Interviewer: The target is Vigilin, from Araneoidea.

Target sequence: MYMEEFSIDSSVHSRIIGSRGRNVVKIMDMFKVFIRFPRPSDPDPDLVVIQGAEDDVLDAKDHLLNLEEEYLRIKNLNKFLINLK

Starting binder: SENMTKEELAEAFDEPVATAREIVERLGNDPELVALLKELERVAQGDPHEMKEEFKEALKRLLEAIEEVMEAQ

Computed backbone of the complex, before any changes:
Amino acid sequence: MYMEEFSIDSSVHSRIIGSRGRNVVKIMDMFKVFIRFPRPSDPDPDLVVIQGAEDDVLDAKDHLLNLEEEYLRIKNLNKFLINLK
Amino acid sequence: SENMTKEELAEAFDEPVATAREIVERLGNDPELVALLKELERVAQGDPHEMKEEFKEALKRLLEAIEEVMEAQ
């Protein structure tokens, strides 16, 4: 069993998790991994943990990092839209 | 009423357009997204003071469509 801890900007966690956890469940099923996002009480709000077979964990990590990048781009566009007077 | 020069406003549009193009490309150039991106690009080429509200609307429509595509995947 392989485990990896890494940083995902907390501002995109809810988008990755999805309504009622549906999106993260799809990701866990797709890659055959378990994914844990931090609770509000945890000291590091960005720390994400993935557990599973090594190749599966590395593939899931890459997927989450790609999602983070895209959701941050979308966040930046929404910010521009709100601030353009 | 307006605090930005034409040059500043035109430059301000460049980064959002480039960011939007990158998103659309990474989503596989979905035909609806490409059409909305082309409209955004057309508006961005116009007089920035005249086209500011049209740019906002085009960007809003594209962002809504992007969200729909990402939810479907």
């Amino acid at each position: 069993m392989y485990m990896e801890e890494f940083s995902i900007d907390s501002s995109v966690h809810s988008r990755i998790i999805g309504s009622r956890g549906r999106n993260v469940v799809k990701i866990m099923d797709m890659f055959k991994v378990f994914i844990r996002f931090p609770r509000p009480s945890d000291p590091d709000p960005d720390l994400v943990v993935i557990q599973g077979a090594e190749d599966d964990v590395l593939d899931a990590k890459d997927h989450l990092l790609n999602l983070e990048e895209e959701y941050l781009r979308i966040k930046n566009l929404n910010k521009f839209l709100i601030n353009l007077k | 009423s307006e605090n930005m020069t034409k040059e500043e406003l035109a430059e301000a549009f460049d980064e959002p357009v480039a960011t939007a193009r990158e998103i659309v490309e990474r989503l596989g150039n979905d035909p609806e997204l490409v059409a909305l991106l082309k409209e955004l690009e057309r508006v961005a080429q116009g007089d920035p003071h005249e086209m500011k509200e049209e740019f906002k609307e085009a960007l809003k429509r594209l962002l809504e469509a992007i969200e729909e595509v990402m939810e479907a995947q």

Designer: All structures and binding effects here are computed predictions, not experimental measurements.

Interviewer: The first trial is K52E. In the binder's third helix, K52 rests against target L84 and K85 and hydrogen-bonds to the K85 backbone. What happens?

Designer: The substitution is predicted to impair binding severely. E52 keeps only the L84 contact. K85 ends the target chain, and a carboxylate probably cannot replace lysine as a hydrogen-bond donor there.

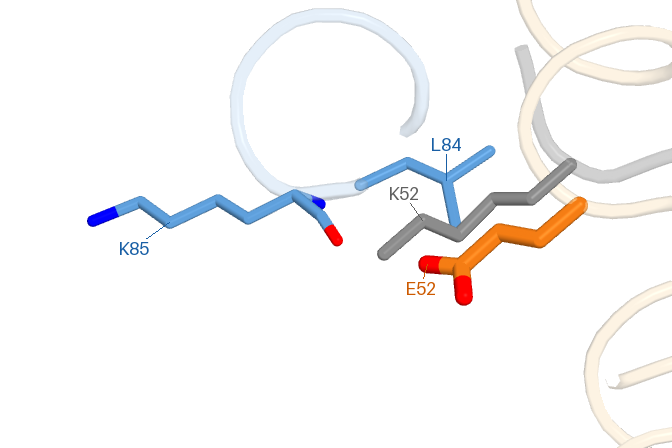
K52E beside target L84 and K85, with the old side chain gray, the new one orange and target residues blue. The close-ups each come from a single predicted structure, whose polar contacts are dashed; some don't hold up in repeat predictions, and the text doesn't count them.

Interviewer: What about K60M, where the binder's lysine lies against target L81?

Designer: Predicted binding is about the same. Methionine also meets L81, suggesting that the contact needs only a greasy stretch of side chain. The starting design remains the running best.

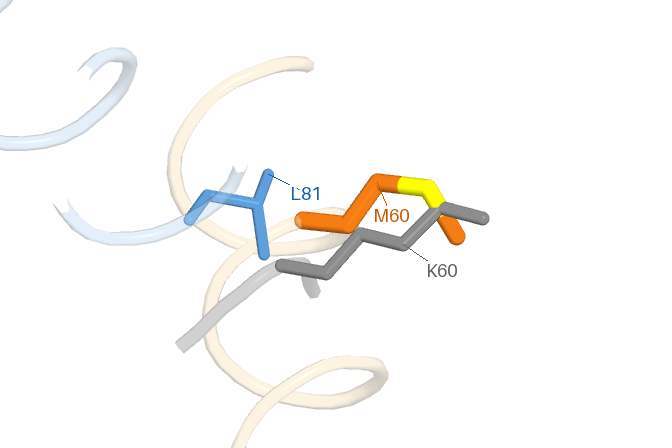
K60M with target L81.

Interviewer: In the binder's first helix, E22 touches target R73 and forms a salt bridge with it. How does E22L fare?

Designer: It is predicted to leave binding essentially unchanged. Leucine still lies along R73, so either the bridge contributes little or nonpolar contact compensates.

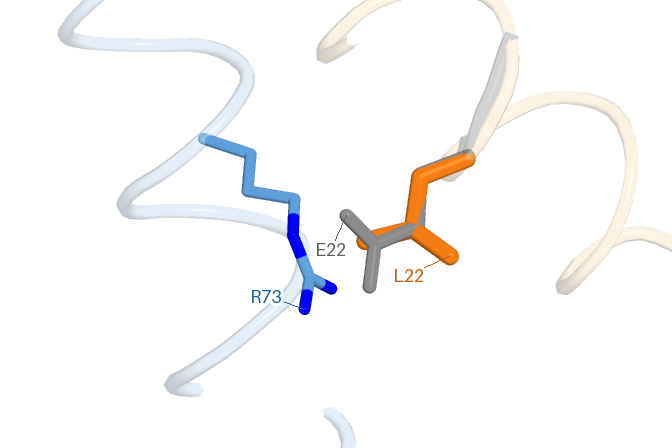
E22L with target R73.

Interviewer: And E22A, at the same glutamate?

Designer: Again, predicted binding hardly moves. Alanine only grazes target R73, so neither charge nor bulk seems necessary. E22 stays.

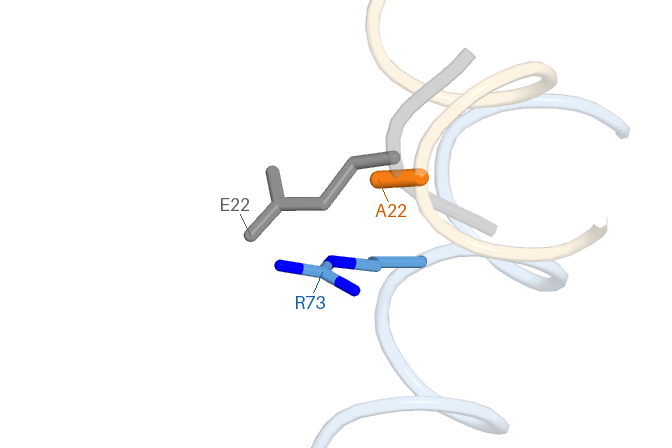
E22A with target R73.

Interviewer: Near the end of the third helix, binder M70 contacts target Y71 and I74. What does M70I do?

Designer: It is predicted to improve binding and becomes the running best. I70 keeps Y71 but loses I74. Binder I23 gains target E70, and binder Q73 forms a backbone hydrogen bond with target K26, while binder R26 loses its salt bridge to E70. The stiffer, branched side chain may settle this end of the binder more favorably.

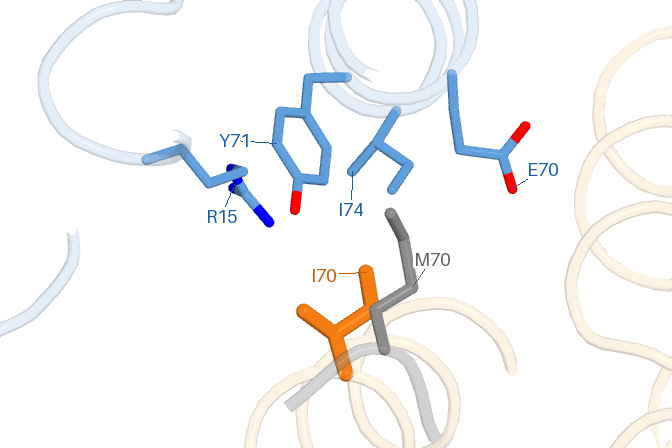
M70I with target R15, E70, Y71 and I74.

Interviewer: On that background, what about I66V? Binder I66 sits against target I74.

Designer: No real change in binding is predicted, so I66 stays. Valine still reaches I74, and binder L63 shifts from target N78 toward I74, perhaps covering for the missing carbon.

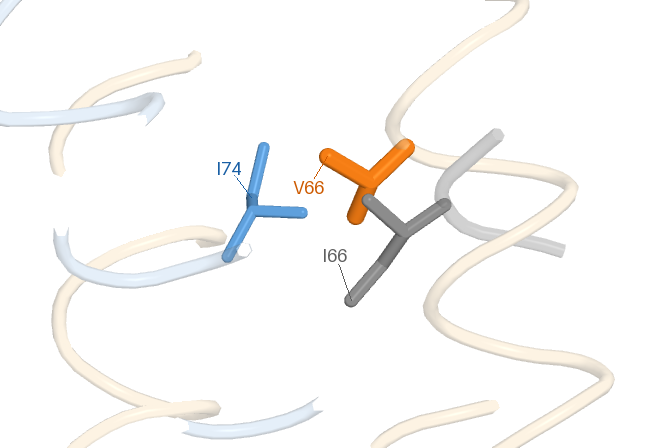
I66V with target I74.

Interviewer: Binder T19, in the first helix, touches target R73 and L77. What comes of T19V?

Designer: The models predict that it impairs binding. Valine keeps both partners, but binder R26 loses its packing against target E70, and binder L59 loses L77. Since the shapes are similar, threonine's hydroxyl may matter, although no hydrogen bond from it to the target appears.

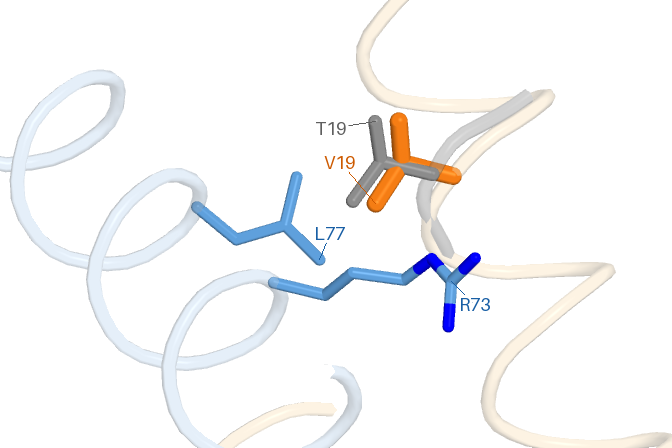
T19V with target R73 and L77.

Interviewer: And L59A? This third-helix leucine meets target L77, F80 and L81.

Designer: That is predicted to impair binding greatly. Alanine reaches only L81, and neighboring contacts go too, including binder T19 with L77. The likely cause is a hollow in the hydrophobic center of the interface.

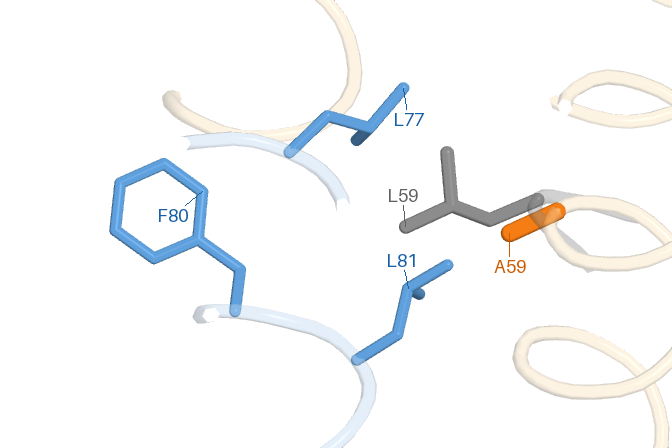
L59A with target L77, F80 and L81.

Interviewer: Binder A20, in the first helix, just brushes target L77. How does A20Y do?

Designer: Binding is predicted to be badly impaired. No reliable arrangement of the complex emerges, so new contacts cannot be described. The ring may simply have no room.

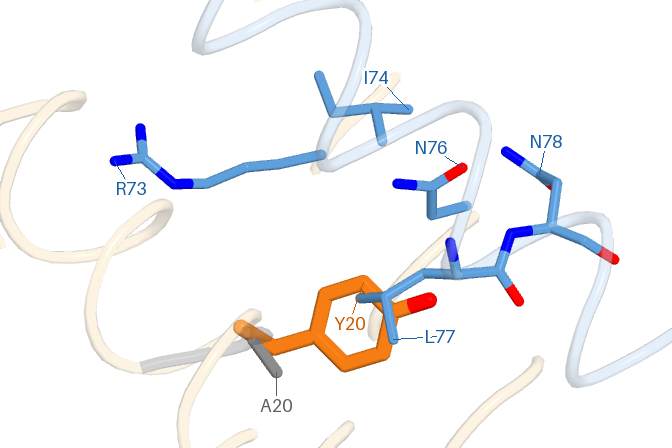
A20Y laid onto the earlier design's pose, with target R73, I74, N76, L77 and N78.

Interviewer: What about I70T, replacing the binder isoleucine that contacts target Y71?

Designer: It is predicted to impair binding. Threonine loses Y71 and only skims target R15 and I74. Branching alone seems insufficient, and a larger nonpolar surface probably suits the tyrosine better.

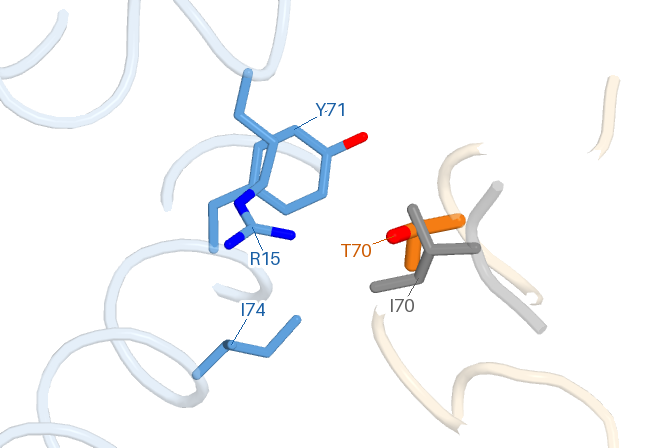
I70T with target R15, Y71 and I74.

Interviewer: Binder I23, in the first helix, touches target E70, R73, I74 and L77. What happens with I23A?

Designer: Predicted binding stays roughly level, and I23 is retained. Alanine has only faint contact with E70 and R73. Binder R26 regains its salt bridge to E70 and binder F13 settles against target F80, which may offset the loss.

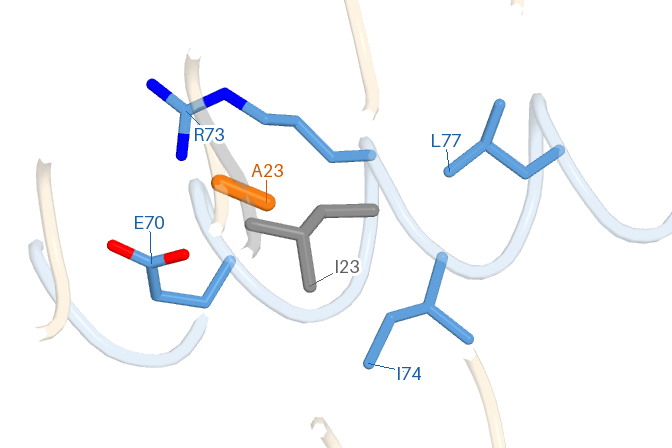
I23A with target E70, R73, I74 and L77.

Interviewer: Back at binder A20, with its light touch on target L77, what does A20M do?

Designer: It is predicted to impair binding sharply. Methionine does pack against L77, but binder E22 and I23 lose their packing on target R73, and binder R26 loses its salt bridge to target E69. Taken with the tyrosine result, this suggests that bulk here pushes the helix out of place.

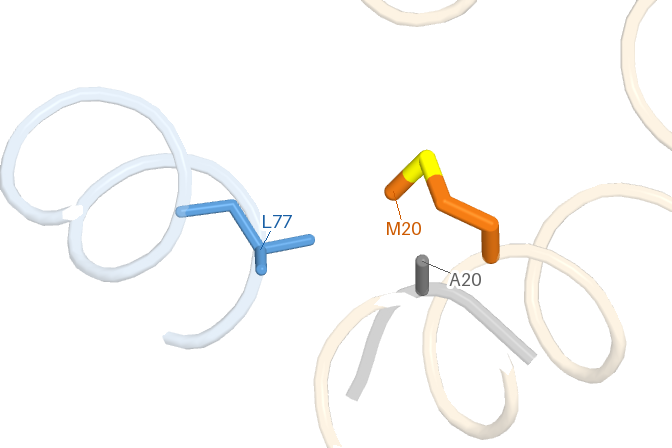
A20M with target L77.

Interviewer: And I23Y, at the binder isoleucine facing target E70, R73, I74 and L77?

Designer: The prediction is greatly impaired binding, with no dependable docking geometry. As alanine is tolerated, the position probably has an upper size limit that tyrosine exceeds.

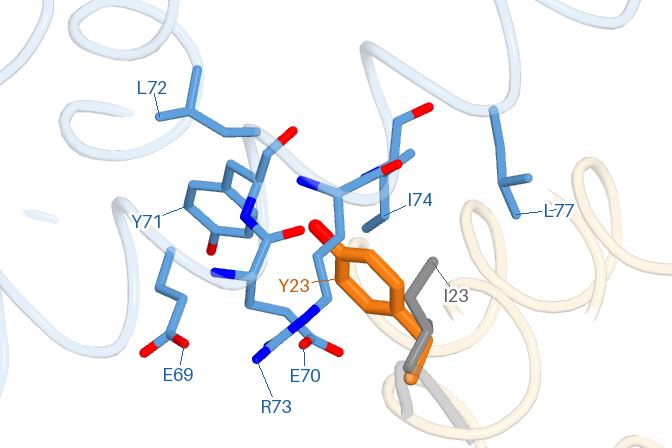
I23Y laid onto the earlier design's pose, with target E69, E70, Y71, L72, R73, I74 and L77.

Interviewer: How about T19I, at the binder threonine against target R73 and L77?

Designer: This substitution is predicted to impair binding. Isoleucine keeps both partners, but binder I23 loses target E70 and I74, and binder F55 moves from target F80 to L84. Both nonpolar replacements fall short, again hinting at a role for the hydroxyl.

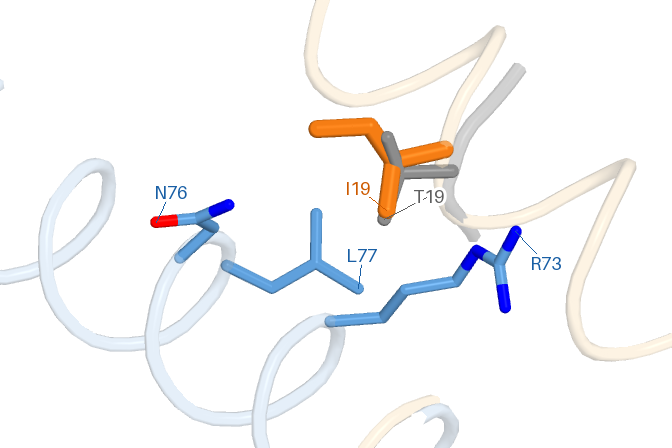
T19I with target R73, N76 and L77.

Interviewer: Binder F13, in the first helix, lightly touches target F80 and L84. What does F13N give?

Designer: It is predicted to impair binding heavily. Asparagine retains only a glancing contact with F80. Such light contacts hardly explain the drop, but the ring may also support the binder's own core.

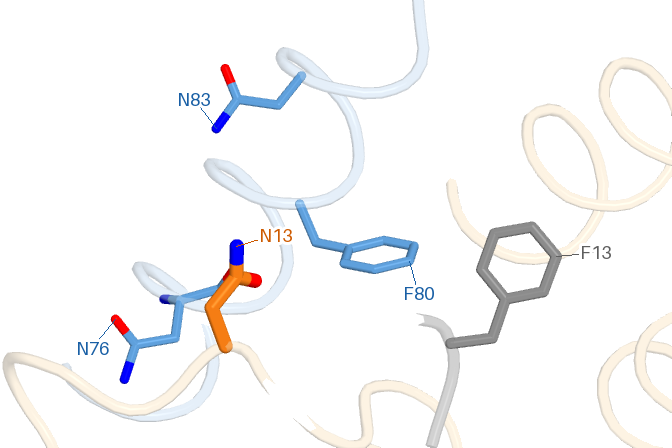
F13N with the old binder laid onto the new pose, showing target N76, F80 and N83.

Interviewer: What about K52Y, at the binder lysine that contacts target L84 and bonds to the K85 backbone?

Designer: Binding is predicted to be strongly impaired. Tyrosine scarcely reaches L84 and loses K85, as glutamate does. Lysine's flexible reach and positive tip probably suit the target's chain end.

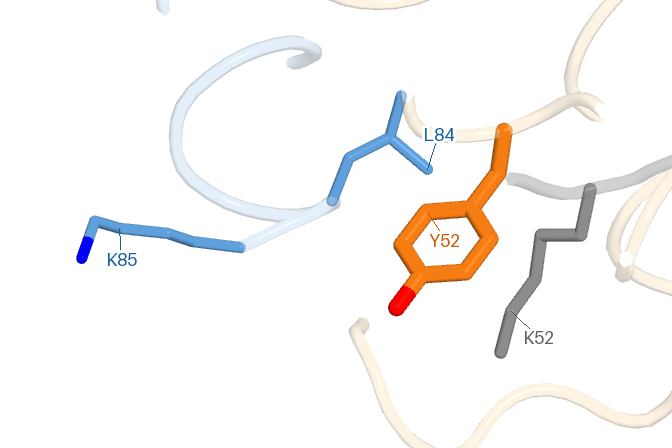
K52Y with target L84 and K85.

Interviewer: Binder P16, within the first helix, rests on target F80. How does P16M fare?

Designer: It is predicted to improve binding and becomes the running best, alongside M70I. Methionine reaches L77 as well as F80, and binder A12 and F13 now pack against F80, though binder L59 loses it and E22 loses its bridge to target R73. Better coverage of this hydrophobic patch is a likely reason, and removing proline may also regularize the helix.

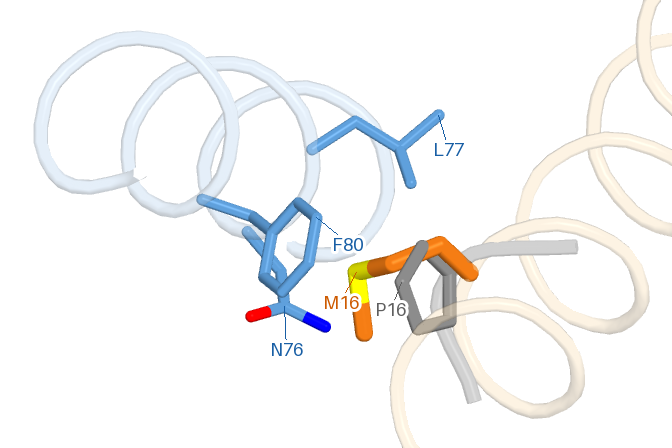
P16M with target N76, L77 and F80.

Interviewer: In the third helix, binder K56 lies against target L81 and L84 and hydrogen-bonds to the L84 backbone. What does K56E do?

Designer: It is predicted to impair binding severely. Glutamate keeps both leucine contacts but loses the hydrogen bond, even though binder K52 picks one up to L84. Binder I23 also loses target E70, I74 and L77. Negative charge probably sits poorly near the target's terminal backbone oxygens.

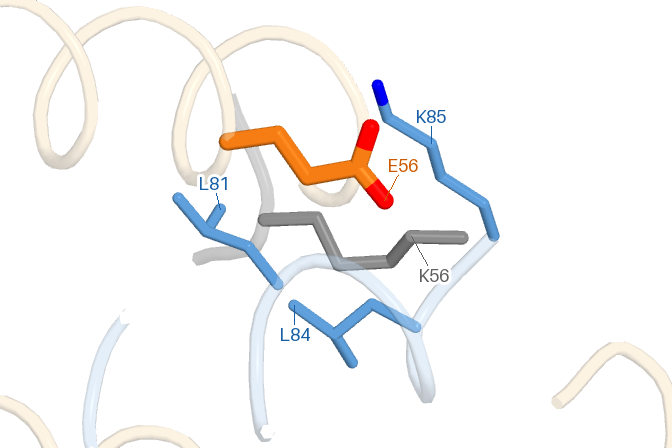
K56E with target L81, L84 and K85.

Interviewer: Binder L27, in the first helix, only grazes target E70. What happens with L27A?

Designer: The models predict that it greatly impairs binding. Alanine makes no lasting target contact, and binder A12 and F13 lose their packing on target F80. Because these changes are distant, the leucine may help hold the binder's helices in position.

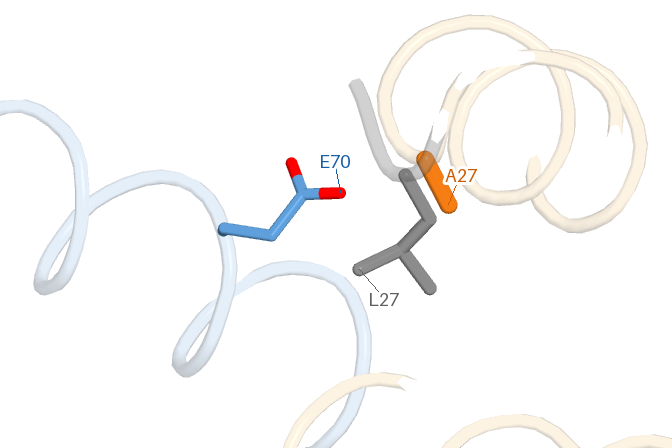
L27A with target E70.

Interviewer: Which design is best overall?

Designer: The one carrying M70I and P16M, which together are predicted to improve binding greatly over the start.

Final binder: SENMTKEELAEAFDEMVATAREIVERLGNDPELVALLKELERVAQGDPHEMKEEFKEALKRLLEAIEEVIEAQ

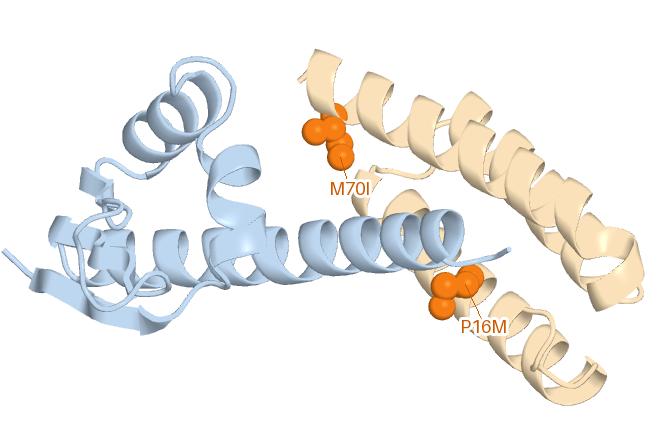
The whole final complex, with the target pale blue, the binder pale orange and side chains that differ from the start as orange spheres.

Interviewer: So what does this target want from a binder?

Designer: The predictions favor hydrophobic coverage of target L77, F80 and L81, with methionine at binder position 16 and leucine at 59. They favor lysines at 52 and 56, hydrogen-bonding to the backbone of the target's tail, and threonine at 19. Isoleucine is preferred at 70, although its Y71 contact is not evident in the final model. Binder F13 and L27 are worth keeping, possibly for structural support.

Binder positions 22, 60 and 66 tolerate the replacements tried, and 23 accepts alanine. The predictions argue against bulk at 20, tyrosine at 23 or 52, purely nonpolar side chains at 19, shrinking L59, and negative charge facing the end of the target chain.